The target is a protein containing an endonuclease domain. Its binding site combines a stretch of strand, nearby loops and flanking helices, with both nonpolar and charged side chains exposed.

Target sequence: MASNEFGAATARESTHNRARRLRRGMTHPERLLWSVLRNRGLGGLKFRRQCPIGSYVVDFYCHERRLVVEVDGESHEGQEKKDARRQEFLQEFGYQVFRVTNDEVLSNLEGVALGIAKAAGVMV

The starting design is an 88-residue minibinder with two helices: SERERRKKRLKREYERALKQYQPAWVRIEDLVDNLEDKIARIRAAGGGGEGEREIRRATARFKREVEENTAKMEQAQIDMAEAKRKAQ

Predicted structure:
Amino acid sequence: MASNEFGAATARESTHNRARRLRRGMTHPERLLWSVLRNRGLGGLKFRRQCPIGSYVVDFYCHERRLVVEVDGESHEGQEKKDARRQEFLQEFGYQVFRVTNDEVLSNLEGVALGIAKAAGVMV
Amino acid sequence: SERERRKKRLKREYERALKQYQPAWVRIEDLVDNLEDKIARIRAAGGGGEGEREIRRATARFKREVEENTAKMEQAQIDMAEAKRKAQ
């Protein structure tokens, strides 16, 4: 009753609430990278998870730099074309895209973090 | 050509809506983080009756600002869909 005052259905259907639900399902490589990015841990920049941009939801986003960071699994033929369209859309609308693989995050987290810092134009 | 000008106009409509959407989303994320931080600080300081009242006031303001920014996001999504539909 009180929880239904006016916002419950709108809050459930909002893009914000959908993004929050997706954050609960992060993969292990994504959680590992988030441990570096969270709490302004990389160059003092604020990263946010599962940011909706147009019809896409990106893994990590820094608004100060308009920087999208994507953690991708193994590529397959159909996925390659879909990834290309996604990246073209983001770049067309002014977003910088930094893509890494699961394996790169798992095997070289420090190198991934340095690459993101370089893409964002910050010292580490 | 007129077709090229129409395409550019519709792309600008879409871009305008996207640029309204993003700041509203960012603001909502900040509102969530700020409220969570405030609640954590009050409870770490021992809370109490005054702490609980402050949490309630902050939560009420939070709800209002979330509603305002959610409305901006929803309108921007409508505008983006309309621009995309016109471009077809």

All structures and effects here are computed, not measured, with each effect coming from a comparison of predicted interfaces. Every step mutates the baseline, the best design so far.

## Step 1: position 30

p.Asp30Tyr replaces a first-helix aspartate that forms a salt bridge with target Arg48. The calculation strongly disfavors it. No reliable pose emerges, probably because a bulky, neutral ring cannot supply the charge pairing.

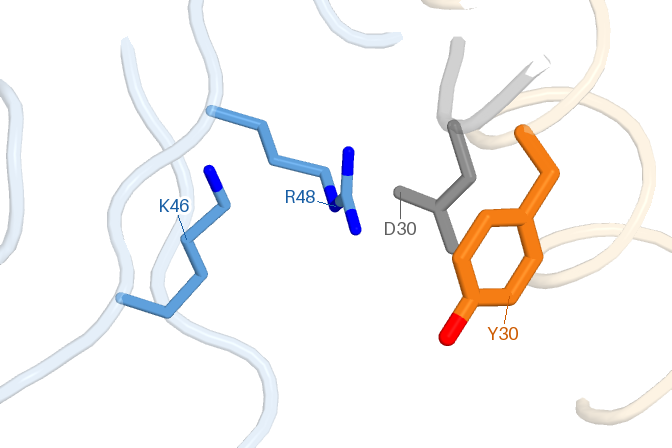
p.Asp30Tyr near target Lys46 and Arg48, with the old side chain gray, the new one orange and target residues blue. Each close-up shows one of several predicted models, with close polar atoms joined by dashes; the text counts only contacts that most of the models share.

## Step 2: positions 36 and 74

p.Glu36Ile/p.Glu74Tyr changes a glutamate on each helix; they only graze target Arg20 and Thr10, respectively. The pair scores far below the baseline. The model cannot place the binder confidently, which such slight contacts do not explain.

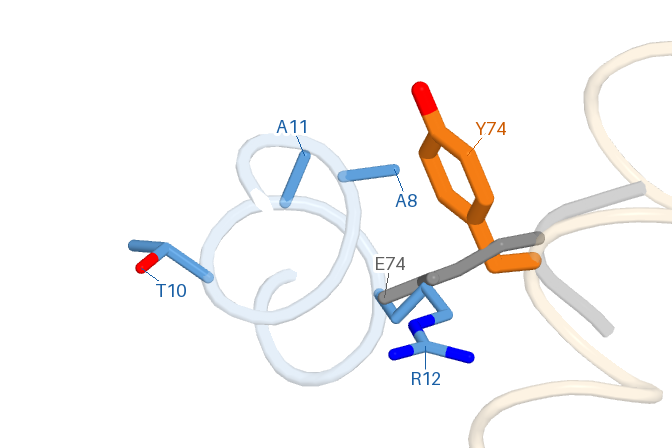
p.Glu74Tyr beside target Thr10, Ala11 and Arg12.

## Step 3: position 33

p.Asp33Ala removes the first helix's salt bridge to target Lys46. This is predicted to diminish binding sharply, leaving no dependable pose. Alanine suits helices and adds no bulk, so the missing carboxylate is the likely cause.

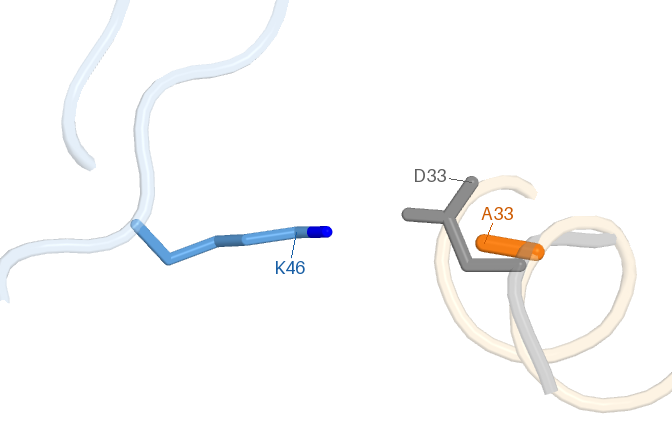
p.Asp33Ala with target Lys46.

## Step 4: position 29

p.Glu29Gln neutralizes a first-helix residue that hydrogen-bonds to target His16, pairs with Arg23 and rests against Arg48. The variant is much less likely to bind, by the model, and its placement is uncertain. Glutamine keeps the shape, so this starting pose may depend on the charge.

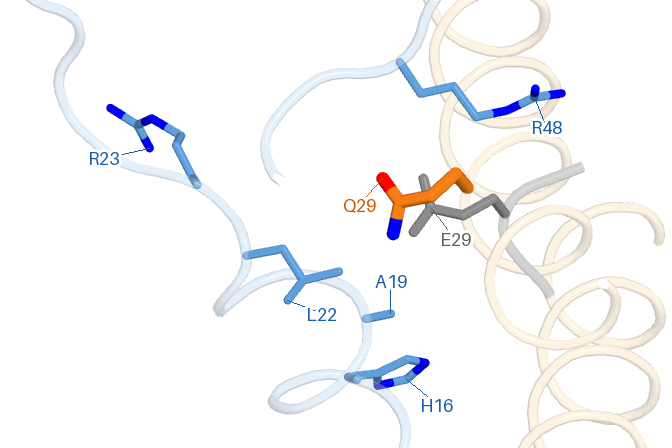
p.Glu29Gln among target His16, Arg23 and Arg48.

## Step 5: positions 11 and 22

p.Lys11Arg/p.Gln22Glu alters two first-helix residues. Lys11 pairs with target Glu92 and lies against Phe93, while Gln22 packs and hydrogen-bonds with target Tyr61 and Tyr95. The change is computed to be highly unfavorable, with no trustworthy pose. Burying a charge against the tyrosines could be costly, though the arginine may also contribute.

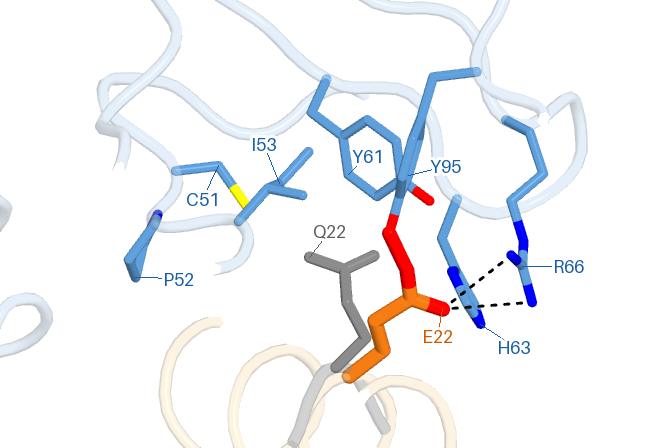
p.Gln22Glu near target Ile53, Tyr61 and Tyr95.

## Step 6: positions 23 and 59

p.Pro23Thr/p.Thr59Glu changes a residue in each helix, neither in steady contact with the target. The calculation strongly favors the pair, which becomes the baseline. The pose shifts, Thr23 just brushes target His63, Glu59 makes no lasting contact, and binder Glu29 loses its hydrogen bond to target His16. These contacts do not explain the gain. Removing a mid-helix proline may relieve a distortion, and glutamate suits helices better than threonine, but neither effect is isolated.

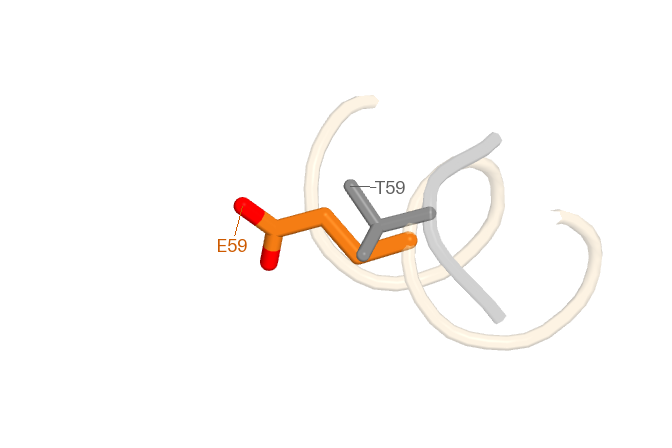
p.Thr59Glu, with no target residue near enough to draw.

## Step 7: positions 21 and 26

In p.Tyr21Phe/p.Val26Gln, the first helix's Tyr21 starts against target Pro52, and Val26 against target Arg48 and His63. The result falls far below the baseline and lacks a credible pose. Phenylalanine keeps the ring, so the longer, polar glutamine seems the likelier cause.

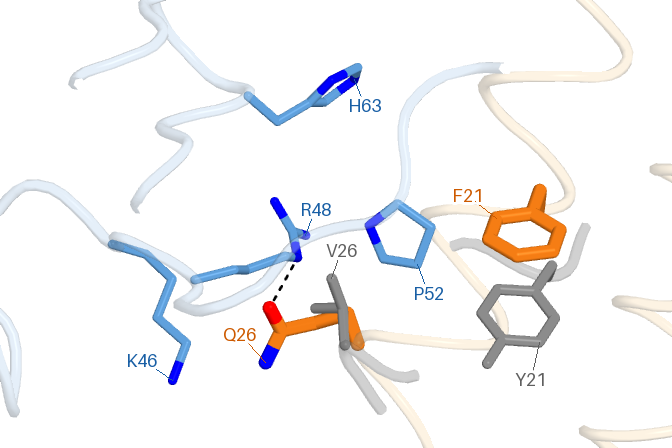
p.Tyr21Phe/p.Val26Gln with target Arg48, Pro52 and His63.

## Step 8: position 33

p.Asp33Val again replaces the partner of target Lys46. It is disfavored by the calculation. The binder shifts and valine hardly reaches the lysine, supporting a need for negative charge here.

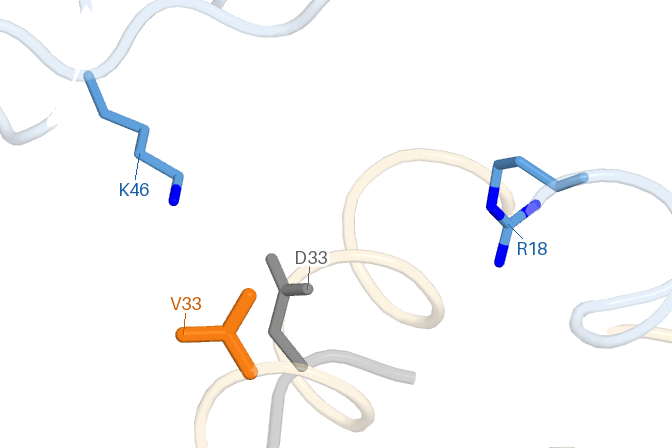
p.Asp33Val near target Arg18 and Lys46.

## Step 9: positions 29 and 32

p.Glu29Gly/p.Val32Glu moves an acid along the first helix. Glu29 now pairs with target Arg18 and leans on Arg48, while Val32 has no steady contact. The change is predicted to boost binding and is carried forward. Neither new residue holds a target contact, but in the shifted pose binder Asp30 gains a salt bridge to target Lys46. Glycine may allow this repositioning, or Glu32 may compensate for the lost charge. Either way, Glu29 is dispensable in this context.

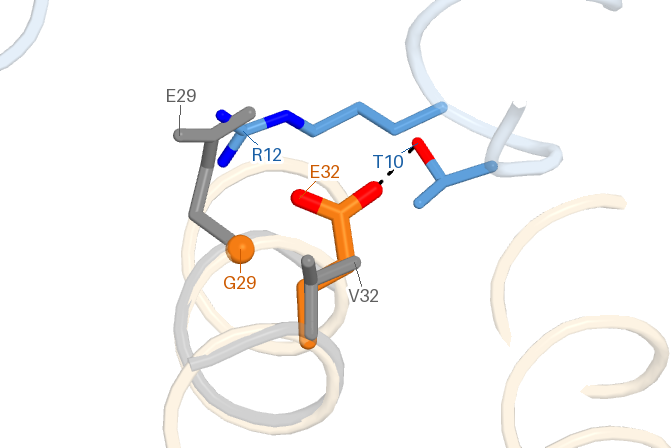
p.Glu29Gly/p.Val32Glu near target Thr10 and Arg12, with the old binder laid onto the new pose.

## Step 10: positions 61 and 74

p.Arg61Glu/p.Glu74Lys reverses two second-helix charges with no steady target contacts. The variant scores level with the baseline and is not kept. Lys74 skims target Ala11, and binder Lys19 approaches the like-charged target Arg66. Both mutated positions seem peripheral.

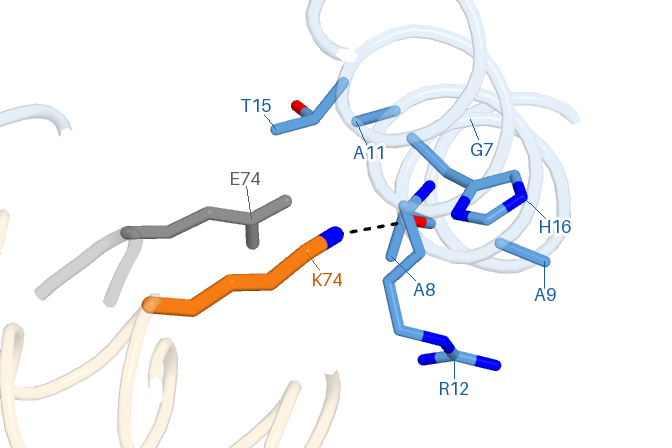
p.Glu74Lys beside target Ala11, Arg12 and Thr15.

## Step 11: positions 33 and 59

p.Asp33Arg/p.Glu59Asn changes the partner of target Lys46 and a second-helix residue without steady contacts. Predicted binding drops steeply, and no convincing pose remains. Repulsion between arginine and the lysine would fit the earlier results at position 33, although Asn59 may share responsibility.

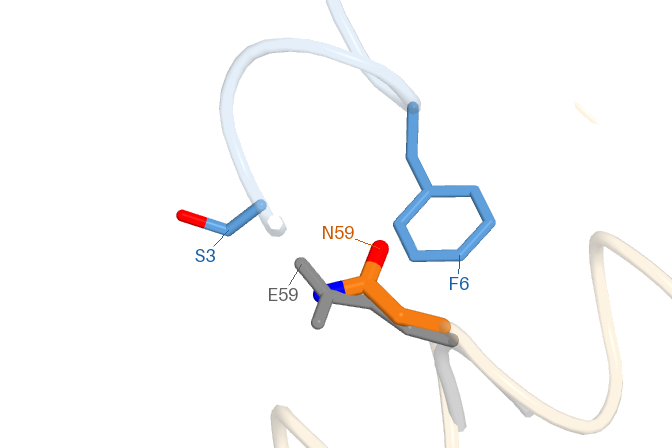
p.Glu59Asn near target Ser3 and Phe6, with the variant laid onto the earlier design's pose.

## Step 12: position 22

p.Gln22Val gives up packing and hydrogen bonds with target Tyr61 and Tyr95. The variant is more likely to bind, by the model, and becomes the baseline. As the pose adjusts, Val22 settles against target Ile53 and Tyr61, and binder Val26 also reaches that tyrosine. Compact nonpolar packing apparently suits this patch better than the hydrogen bonds do.

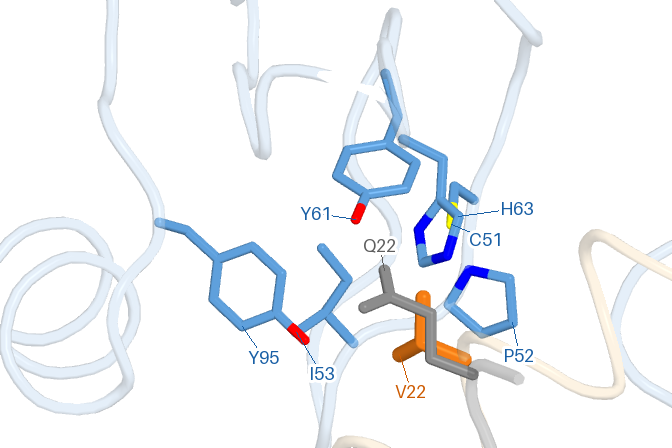
p.Gln22Val with target Ile53, Tyr61 and Tyr95.

## Step 13: positions 21 and 30

p.Tyr21Ser/p.Asp30Pro replaces the ring on target Pro52 and the acid bridging target Lys46 and Arg48. This is computed to be very unfavorable. Ser21 loses contact, and Pro30 merely rests against target Arg48. In the shifted pose, binder Val26 gains a backbone hydrogen bond to that arginine and binder Met73 meets target His16. These gains seem too small to offset the lost ring, lost charge and possible helix distortion.

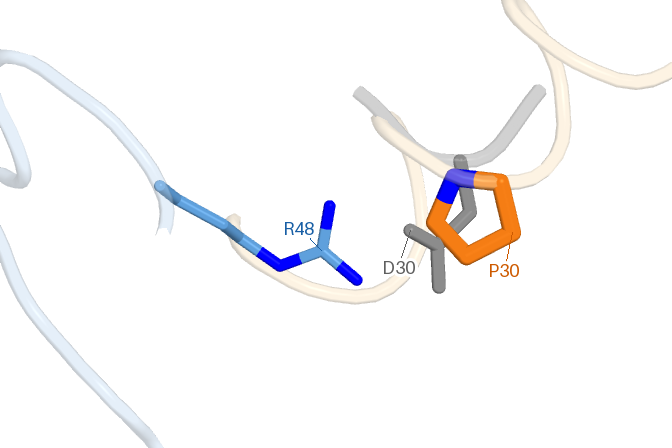
p.Asp30Pro with target Arg48, the old binder laid onto the new pose.

## Step 14: position 15

p.Glu15Gln neutralizes a first-helix residue lying against target Phe93. Predicted binding is essentially unchanged, so the baseline stands. Gln15 keeps the packing and adds a hydrogen bond to that residue's backbone, while binder Thr70 meets target Ala11. The charge here appears unimportant.

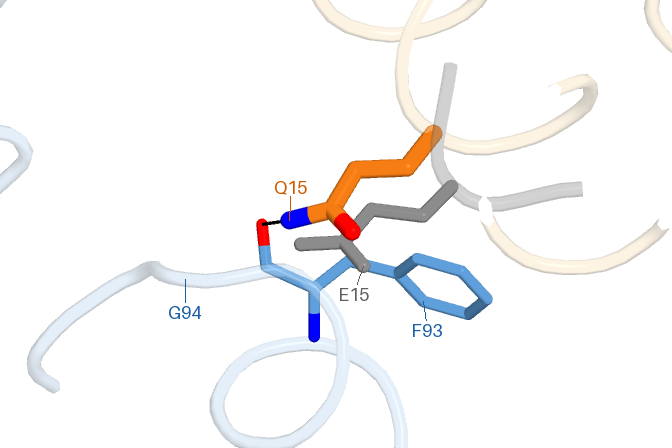
p.Glu15Gln beside target Phe93 and Gly94.

## Step 15: positions 18 and 62

p.Leu18Phe/p.Phe62Ala changes the first helix's Leu18, nestled among target Ile53, Phe89 and Phe93, and the second helix's Phe62, which touches target Phe6. The pair is heavily disfavored and yields no reliable pose. A ring may overcrowd position 18, while alanine could weaken packing around position 62.

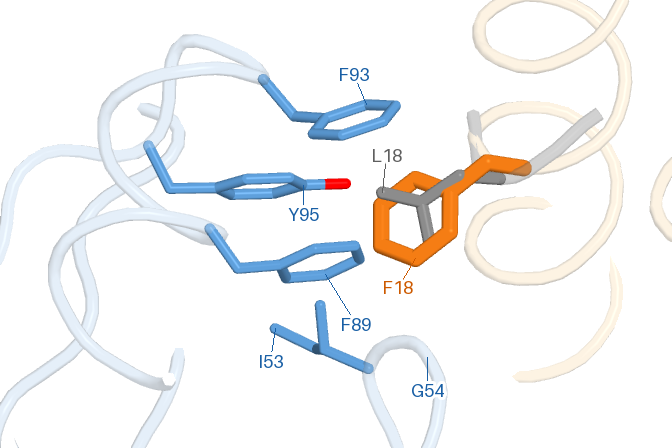
p.Leu18Phe among target Ile53, Phe89 and Phe93.

## Step 16: positions 11 and 30

p.Lys11Thr/p.Asp30Leu removes Lys11's contacts with target Glu92 and Phe93, and Asp30's salt bridges to target Lys46 and Arg48. It scores far below the baseline, with the binder's placement unresolved. Losing charge pairs at both ends of the interface is a plausible cause.

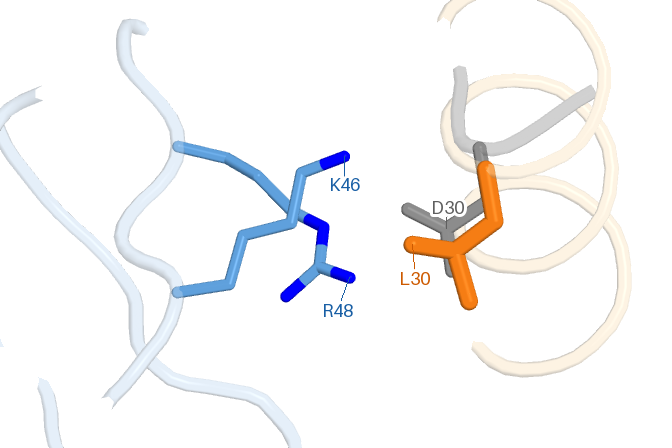
p.Asp30Leu near target Lys46 and Arg48, with the variant laid onto the earlier design's pose.

## Step 17: positions 32 and 43

p.Glu32Phe/p.Arg43Lys changes Glu32, by now salt-bridged to target Arg12, and Arg43, a first-helix residue with no steady contact. The calculation shows no clear preference, and the baseline stays. The pose shifts, Phe32 meets target Ser3, and Lys43 stays clear. This salt bridge therefore looks replaceable.

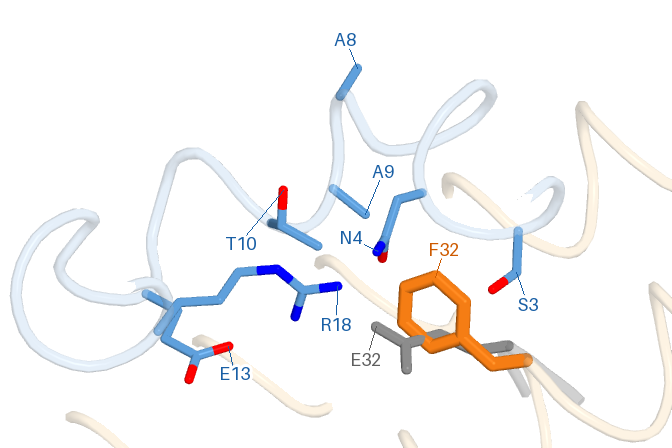
p.Glu32Phe near target Ser3, Glu13 and Arg18.

## Step 18: positions 21 and 62

p.Tyr21His/p.Phe62Leu shrinks the residues touching target Pro52 and Phe6, respectively. The pair scores about the same as the baseline and is not adopted. His21 retains its contact, whereas Leu62 does not. In the shifted pose, binder Leu18 trades target Phe93 for Tyr95, and binder Met73 meets target His16. The Phe6 contact seems optional, which points tentatively to crowding by Phe18 in step 15.

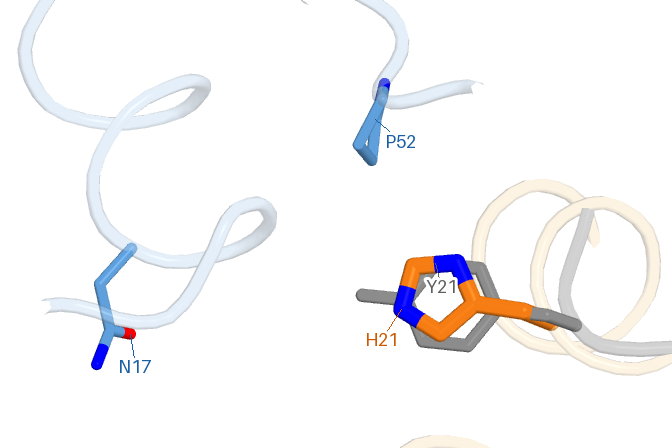
p.Tyr21His with target Asn17 and Pro52.

## Step 19: positions 21 and 66

p.Tyr21His/p.Val66Leu combines the same swap over target Pro52 with a change to a second-helix valine lacking steady contacts. The effect is computed to be neutral, leaving the baseline in place. His21 stays on the proline, Leu66 reaches target Ala11, and binder Leu18 again shifts from target Phe93 to Tyr95. A smaller ring apparently suffices at position 21.

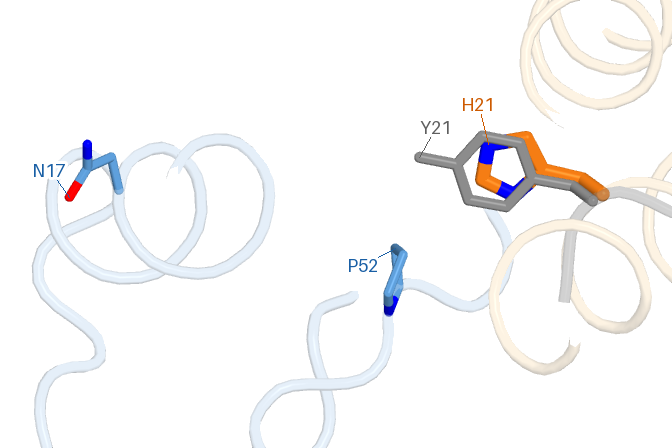
p.Tyr21His beside target Asn17 and Pro52.

## The final design

The best design, reached at step 12, carries p.Gln22Val/p.Pro23Thr/p.Glu29Gly/p.Val32Glu/p.Thr59Glu. It scores far above the start, and its interface is predicted with confidence.

Final sequence: SERERRKKRLKREYERALKQYVTAWVRIGDLEDNLEDKIARIRAAGGGGEGEREIRRAEARFKREVEENTAKMEQAQIDMAEAKRKAQ

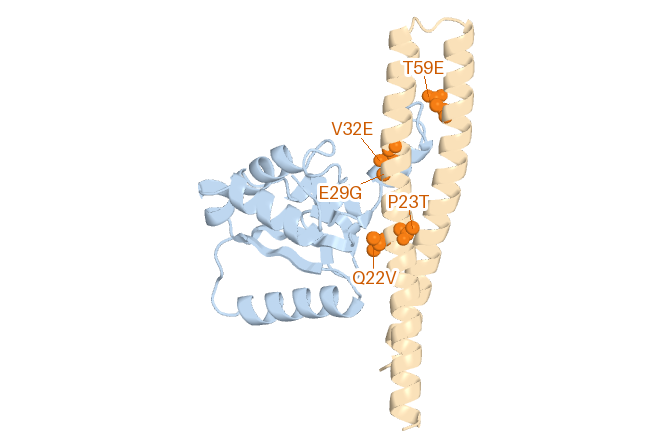
The final complex, with the target pale blue, the binder pale orange and side chains that differ from the start as orange spheres.

The predictions favor a single helix joining nonpolar packing to acidic anchors. Binder Leu18, Val22 and Val26 cover target Ile53, Phe89, Phe93, Tyr61 and His63, and modest aliphatic side chains seem to suit them. Position 21 appears to want a ring over target Pro52. Binder Tyr14 and Trp25 also pack against the target, but are never varied.

Binder Asp30 and Asp33 are best kept acidic, facing target Arg48 and Lys46. Binder Lys11 pairs with target Glu92, though it is never tested alone. Positions 15, 32, 61 and 74 accept some substitutions.

The calculations argue against removing or reversing the charges at positions 30 and 33. Less certainly, since the evidence comes from paired mutations, they argue against mid-helix proline, extra bulk at 18, a small side chain at 21, a charge at 22 and a long polar residue at 26.